Designing a nanobody against an RNA-binding S4 domain-containing protein

The target is an RNA-binding S4 domain-containing protein from Aestuariivirga.

Target sequence: MDKWLVYARFVKHRSTATELVENGLVRLNSQRITKPAHALKPGDILTLNLPREVRVIRVLGEAEKRGPATQAQQLYEDLAPQPSHASAPENLGA

Starting nanobody, numbered sequentially along its chain: QVQLQESGGGLVQPGGSLRLSCAASGSISSFDDLGWYRQDPGKGRELVALIRSSGSTKYAGSVKGRFTISRDNAKNTVYLEMSSLKPEDTAVYYCNAVLRLSRYTYTQFWGQGTQVTVSS

Structure prediction before any mutation:
Amino acid sequence: MDKWLVYARFVKHRSTATELVENGLVRLNSQRITKPAHALKPGDILTLNLPREVRVIRVLGEAEKRGPATQAQQLYEDLAPQPSHASAPENLGA
Amino acid sequence: QVQLQESGGGLVQPGGSLRLSCAASGSISSFDDLGWYRQDPGKGRELVALIRSSGSTKYAGSVKGRFTISRDNAKNTVYLEMSSLKPEDTAVYYCNAVLRLSRYTYTQFWGQGTQVTVSS
């Protein structure tokens, strides 16, 4: 999981991904996960409590490295509406 | 609780066609997305196709142009029409549905799977 979060470009460094998971800020299929090495498979849904937003994403694929942003975007799909859905999410304006 | 039941799998020769059906025990009109995934023994699970509540679709590159996902909200059923089948399409095919619980939370449901075997 921690490496995948880096490869999908949700965080820049693996240590940040490790902290996110260990601090209980990641849910996998609606369950809080604290093990950074927890496996992911296509079809899994992650809820990521990031500093400025909550992301709900579906895992679509795996990677062996952190590639360009266009390749990273192929690893997942957002399920929650983004800033337009978040036009009501006051975490950006508050 | 929503239950998903796949059907329509079977043995088919290369170049053949099958239509998979996924019947839901409840309404599918409120689901964020509906999809098909497949898994072959010794391989990881992979996405095959998604259809969103908007009607937009996404396909794996390996099946694009050969498979078509559709939904019938009145029948609470998702379909996967497969054509030009290849031996590498051999797998157990799983239906998946995502139900929106709130702006930030979802739950999902999986079917039991239906076997598709493409062999001469």

Every structure and every change in binding described here is a computed prediction rather than a measurement.

Design 1. Problem: Would you expect the binder replacement Y106G, in CDR3, to destabilise the complex? Solution: Yes, the complex is likely far less stable than with the parent, meaning the best design so far, here the starting nanobody. Y106 rests against target V56 and A80 and makes backbone-mediated hydrogen bonds with target S30 and L79. With glycine, the binder cannot be placed reliably, which suggests that the ring is an anchor. Y106 stays.

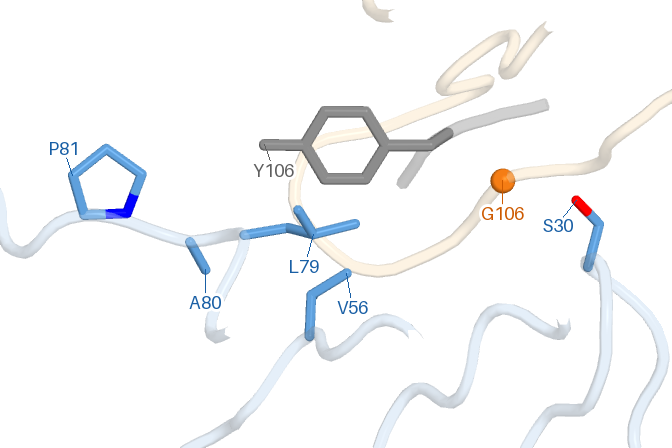
Y106G near target S30, V56, L79 and A80, with the old side chain gray, the new one orange and target residues blue. Only one of the repeated predictions is pictured each time, with dashes for its possible hydrogen bonds; a bond that most other predictions lack is treated as absent in the text.

Design 2. Problem: Describe how the CDR1 variant D33G binds compared with the parent. Solution: It is predicted to bind about as well. D33 forms a salt bridge with target R58 but also lies near the negative target E77, whereas glycine makes no lasting contact. Losing an attraction and a repulsion together may roughly cancel out. The parent is kept.

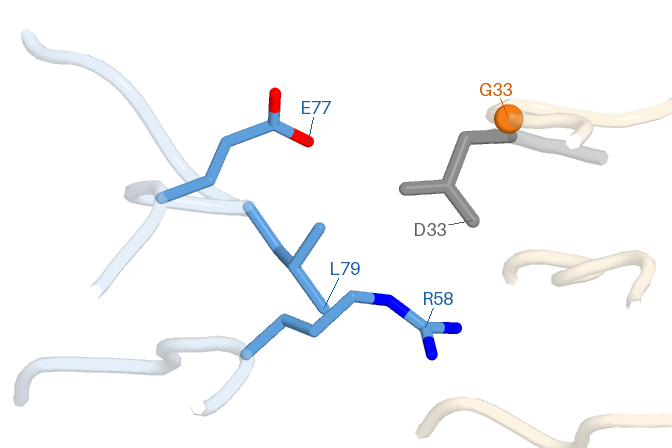
D33G beside target R58, E77 and L79.

Design 3. Problem: Does L50G+R103S represent an improvement in binding? Solution: No, it is a predicted regression. In the parent, L50 of CDR2 lies against target R58, while R103 of CDR3 only grazes target A80 and H85. The variant has no dependable modelled position. Lost leucine packing is a plausible cause, but neither replacement is tested alone, and both are dropped.

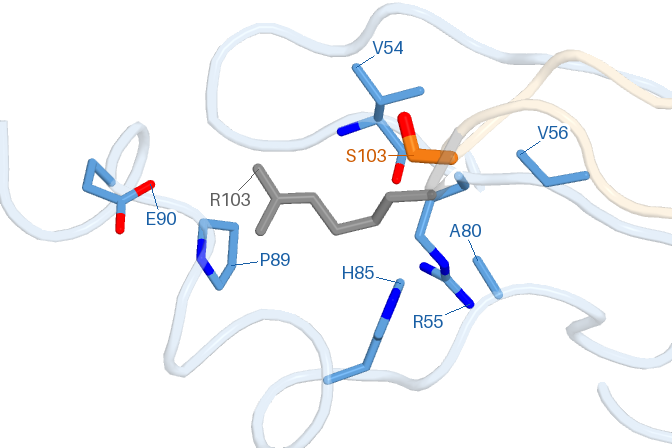
R103S overlaid on the parent's pose, near target V54, A80 and H85.

Design 4. Problem: Is K58F+R103F a gain-of-affinity pair? Solution: No, it reduces predicted affinity. Binder K58, in CDR2, leans on target L60, and binder R103 sits at the fringe of the interface. Two flexible, positive side chains become rigid aromatic ones, and the resulting complex is too uncertain to show what either ring touches. This design alone cannot separate their effects. The parent stands.

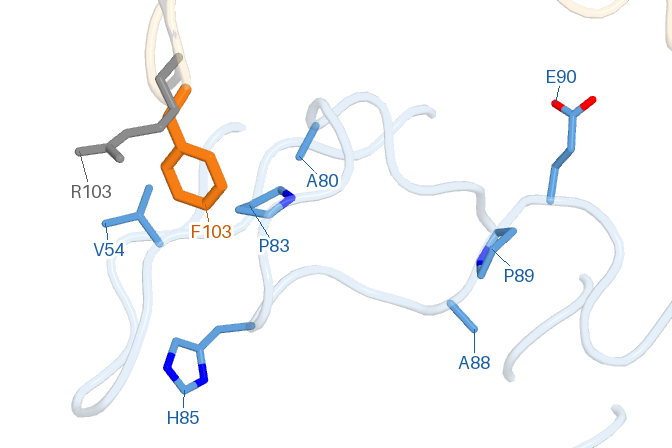
R103F near target V54, A80, P83 and H85.

Design 5. Problem: If we swap in V98D, in CDR3, does the binder hold onto the target any differently? Solution: Yes, it is expected to lose much of its hold. V98 makes a hydrophobic contact with target I45, and with aspartate no trustworthy arrangement emerges. The likely cost is stripping water from a charged group to set it against a nonpolar surface. V98 is retained.

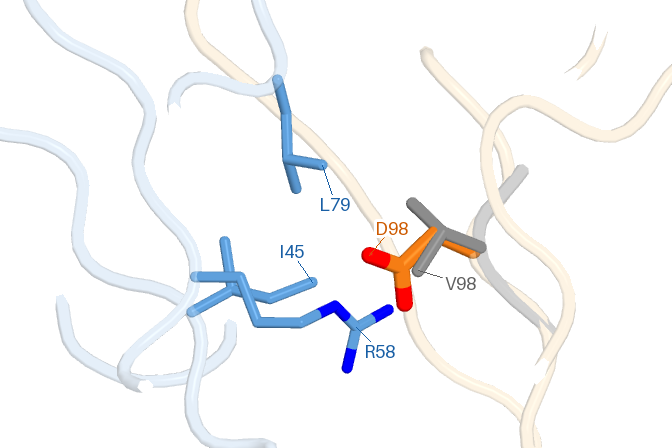
V98D overlaid on the parent's pose, with target I45, R58 and L79.

Design 6. Problem: Would you expect R103F alone to destabilise the complex? Solution: No, stability likely stays about the same. The arginine only brushes target A80 and H85, and the phenylalanine scarcely reaches target P81, so little is lost or gained. This points to K58F as the probable liability in design 4, although the pair could act jointly. The parent is unchanged.

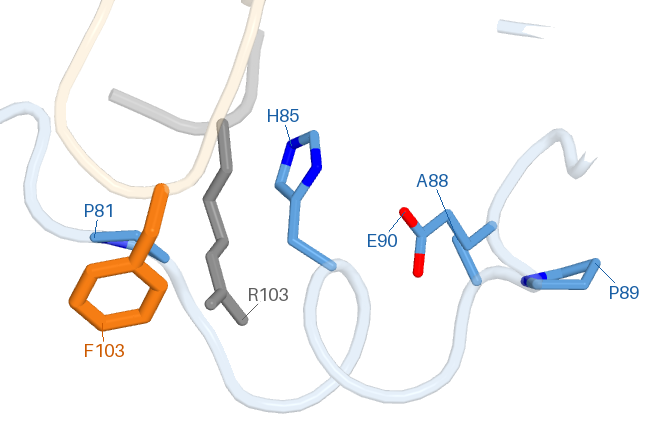
R103F near target P81, H85 and P89.

Design 7. Problem: Describe how the CDR1 variant D33Q binds compared with the parent. Solution: It is predicted to bind far more weakly. Glutamine cannot form the aspartate's salt bridge with target R58, and the variant finds no convincing placement. Yet glycine gives up the same bridge harmlessly, so charge loss is an insufficient explanation. A longer polar side chain may fit poorly here, though the contacts do not settle it. D33Q is discarded.

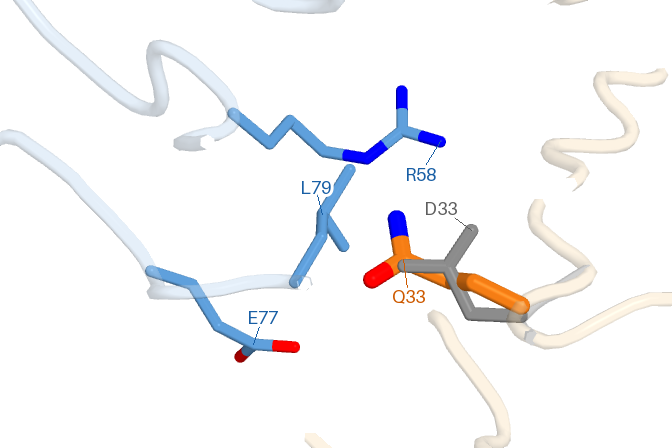
D33Q overlaid on the parent's pose, with target R58, E77 and L79.

Design 8. Problem: Does K58R+Y104L, spanning CDR2 and CDR3, represent an improvement in binding? Solution: Yes, it is a predicted improvement. Binder R58 keeps the lysine's contact with target L60 and adds packing on target Q74, a hydrogen bond to that residue's backbone and a salt bridge with target E77. Binder L104 touches target V54, as the tyrosine does. Elsewhere, binder L50 gains contact with target L60, and binder R45 loses its salt bridge with target D44. Arginine's broad, hydrogen-bonding tip may explain the gain, but neither replacement is isolated. Both pass into the new parent.

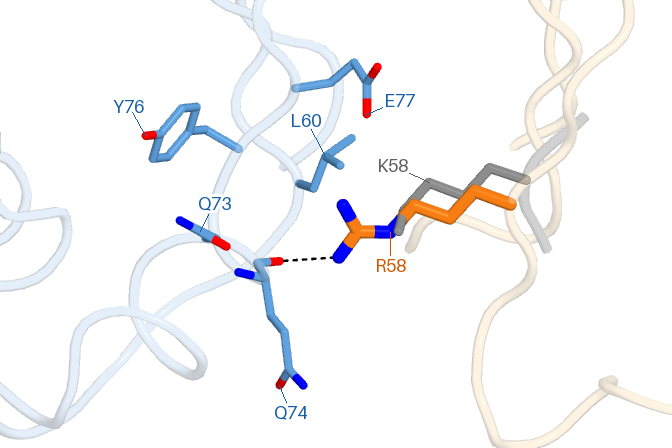
Binder K58R with target L60, Q74, Y76 and E77.

Design 9. Problem: Is L50F, in CDR2, a gain-of-affinity replacement? Solution: Yes, computed affinity improves. The leucine rests on target L60, while phenylalanine reaches both L60 and E77 of the target. The larger ring probably covers more of this surface while preserving the hydrophobic contact. L50F is carried forward.

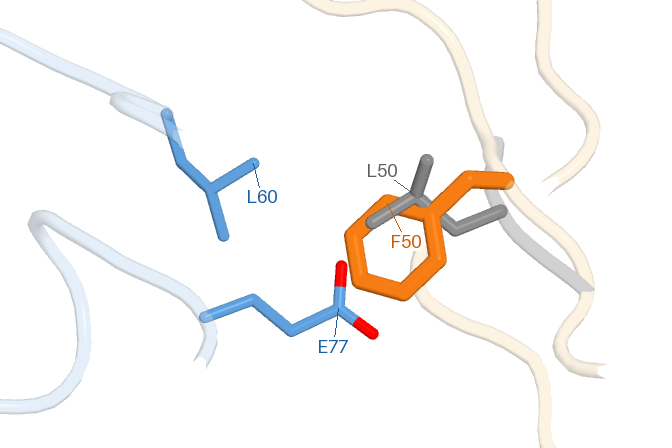
L50F beside target L60 and E77.

Design 10. Problem: If we swap in D32R, in CDR1, does the binder hold on any differently? Solution: Yes, it is predicted to hold on better. D32 hardly meets target L79. Arginine lies along target E77 and L79, forms a salt bridge with E77 and hydrogen-bonds to the backbone of target D78. A long, positive side chain plausibly suits this acidic strand. Binder Y37 also gains packing on target R58, and binder Q108 a hydrogen bond to the target G43 backbone, while binder R52 and V98 lose their packing on target E77 and I45, respectively. This becomes the parent.

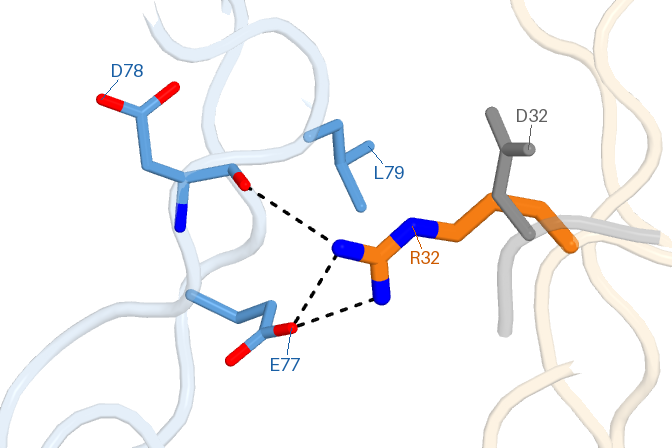
D32R beside target E77, D78 and L79.

Design 11. Problem: Would you expect S56N+R58P, both in CDR2, to destabilise the complex? Solution: Yes, it is likely to be greatly destabilised. Binder S56 has no consistent target contact, but binder R58 now touches target L60, pairs with target E77 and hydrogen-bonds to the backbone at target Q74 and Y76. The variant cannot be positioned with confidence. Proline cannot supply those polar bonds and may distort the binder's backbone, although S56N could contribute too. Neither is kept.

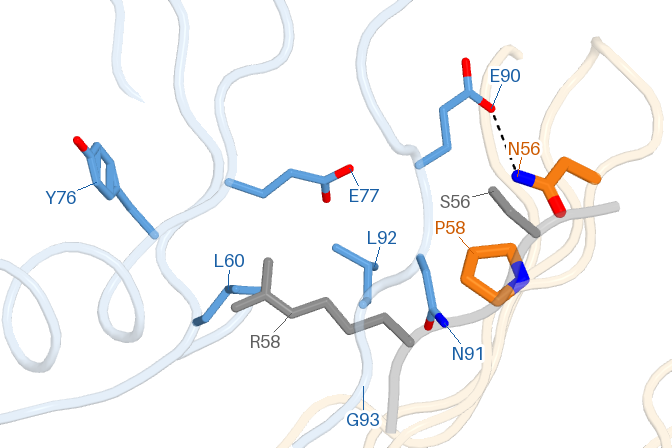
Binder S56N+R58P with target L60, Y76 and E77.

Design 12. Problem: Describe how the CDR3 variant N96L binds compared with the parent. Solution: Its modelled binding is far weaker. N96 hydrogen-bonds to target R58, and the leucine variant yields no reliable complex. Leucine is similar in size but cannot accept a hydrogen bond, so it may leave the target's charged group short of a partner. N96 stays.

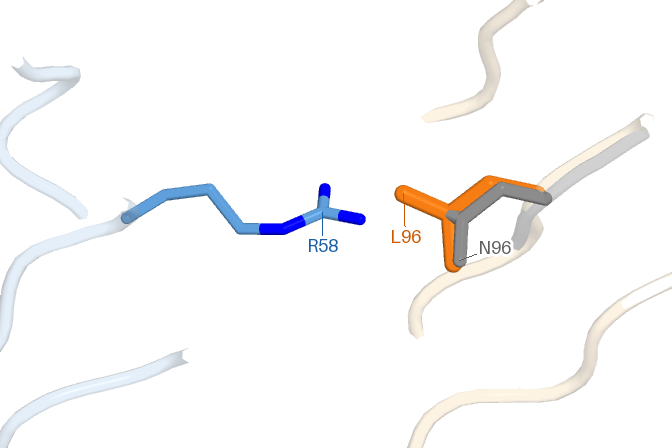
N96L overlaid on the parent's pose, with target R58.

Design 13. Problem: Does D33L, in CDR1, represent an improvement in binding? Solution: Yes, an improvement is predicted. The salt bridge with target R58 gives way to packing against target R58, E77 and L79. Binder R52 and V98 regain their packing on target E77 and I45, while binder R32 loses its salt bridge with E77 and binder Y37 its packing on target R58. Set beside glycine and glutamine, both tried in an earlier parent, leucine suggests that a well-fitting nonpolar group is worth more here than charge. D33L joins the parent.

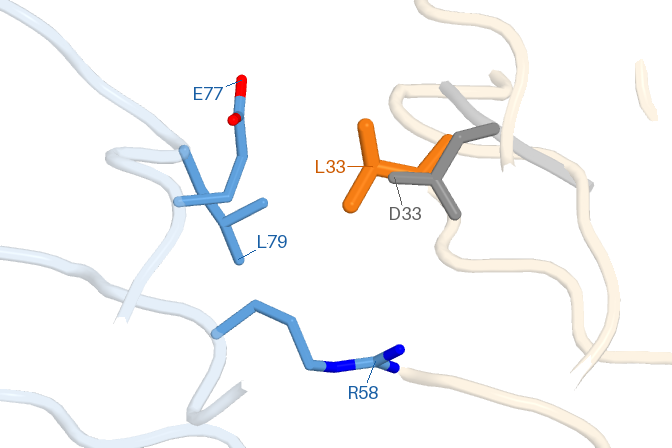
D33L among target R58, E77 and L79.

Design 14. Problem: Is Y106R, in CDR3, a gain-of-affinity replacement? Solution: No, it sharply reduces predicted affinity. Y106 now nestles against target V56, L79 and A80 and hydrogen-bonds to the L79 backbone. With arginine, the binder's placement is unresolved. Since glycine also fares badly, this nonpolar patch seems to favor an uncharged ring, for which length alone is no substitute. Y106 is retained.

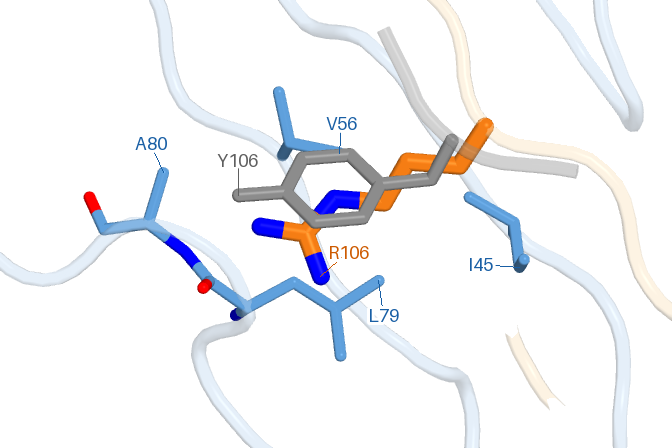
Y106R overlaid on the parent's pose, with target I45, V56, L79 and A80.

Design 15. Problem: If we swap in L104I, in CDR3, does the binder hold on any differently? Solution: Not really; its expected hold is much the same. Leucine touches target V54 and V56, and isoleucine only V54. The two are equal in size and similarly hydrophobic, so the change in branching apparently matters little. The parent keeps L104.

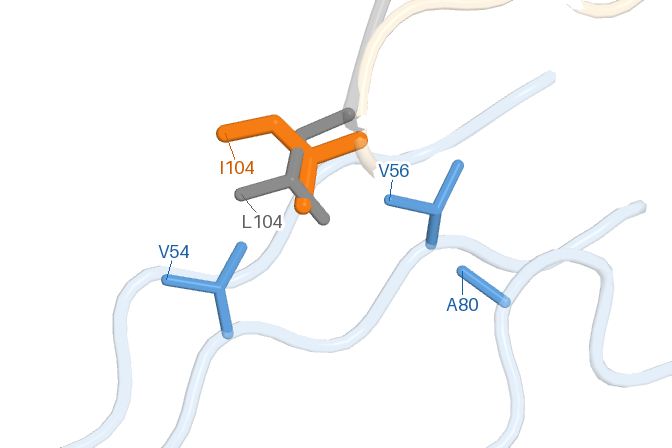
L104I near target V54, V56 and A80.

Design 16. Problem: Would you expect L33Y, in CDR1, to destabilise the complex? Solution: Yes, a large loss of stability is predicted. Tyrosine still touches target E77 and L79 and adds a hydrogen bond to E77, but gives up contact with target R58, which binder Y37 packs against again. Next door, binder R32 loses its packing on target L79 and its hydrogen bonds to the target backbone at D78 and L79. The bulky ring may dislodge its neighbour, costing more than the new bond earns. L33 stays.

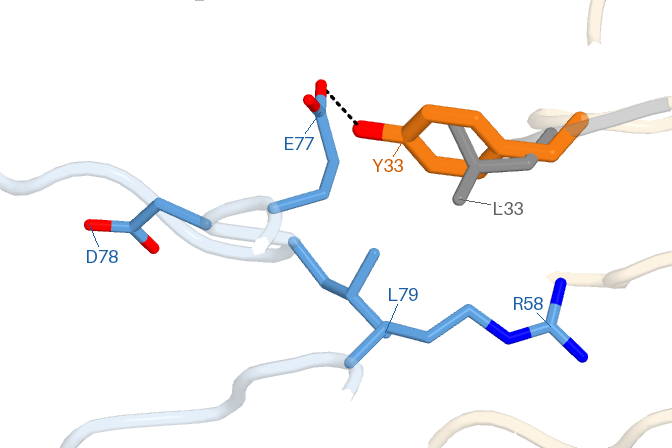
L33Y with target R58, E77, D78 and L79.

Design 17. Problem: Describe how the CDR3 variant N96G+L104F binds compared with the parent. Solution: It is predicted to bind much more weakly. In the parent, N96 hydrogen-bonds to target R58, and L104 sits on target V54 and V56. The variant's contacts cannot be read reliably. Loss of that hydrogen bond would agree with N96L, but an effect of L104F cannot be excluded. Both are dropped.

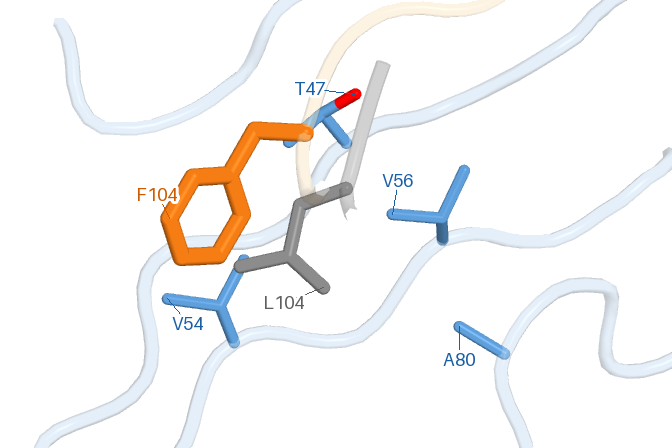
L104F overlaid on the parent's pose, with target T47, V54, V56 and A80.

The best overall is design 13, which carries D32R+D33L+L50F+K58R+Y104L. It is predicted to bind far better than the starting nanobody, with a confidently modelled interface.

Final sequence: QVQLQESGGGLVQPGGSLRLSCAASGSISSFRLLGWYRQDPGKGRELVAFIRSSGSTRYAGSVKGRFTISRDNAKNTVYLEMSSLKPEDTAVYYCNAVLRLSRLTYTQFWGQGTQVTVSS

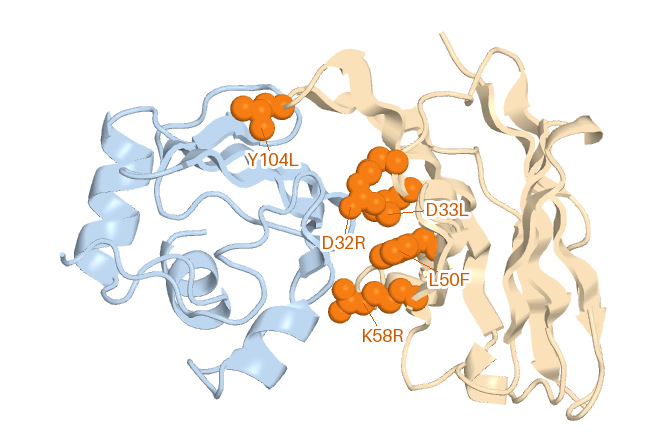
The whole final complex, with the target pale blue, the binder pale orange and side chains that differ from the start as orange spheres.

The predictions favor a binder that meets the target's acidic strand with arginines able to reach its backbone as well as its charges. Binder R32 hydrogen-bonds to the backbone at target D78 and L79, binder R58 does so at target Q73 and Y76, and binder R52 and R58 form salt bridges with target E77. The target's own R58 takes hydrogen bonds from neutral polar partners, binder Y37, N96 and Q108.

They also favor fitted hydrophobic contacts: leucine at binder position 33 against target R58, E77 and L79, phenylalanine at 50 on target L60 and E77, valine at 98 on target I45, and tyrosine at 106 on target V56, L79 and A80. Position 104 accepts leucine or isoleucine, and the peripheral 103 accepts arginine or phenylalanine.

They disfavor removing the ring at binder position 106, aspartate at 98, loss of the hydrogen-bonding amide at 96, and glutamine or tyrosine at 33. On the weaker evidence of paired replacements, glycine at 50 and phenylalanine or proline at 58 are also best avoided.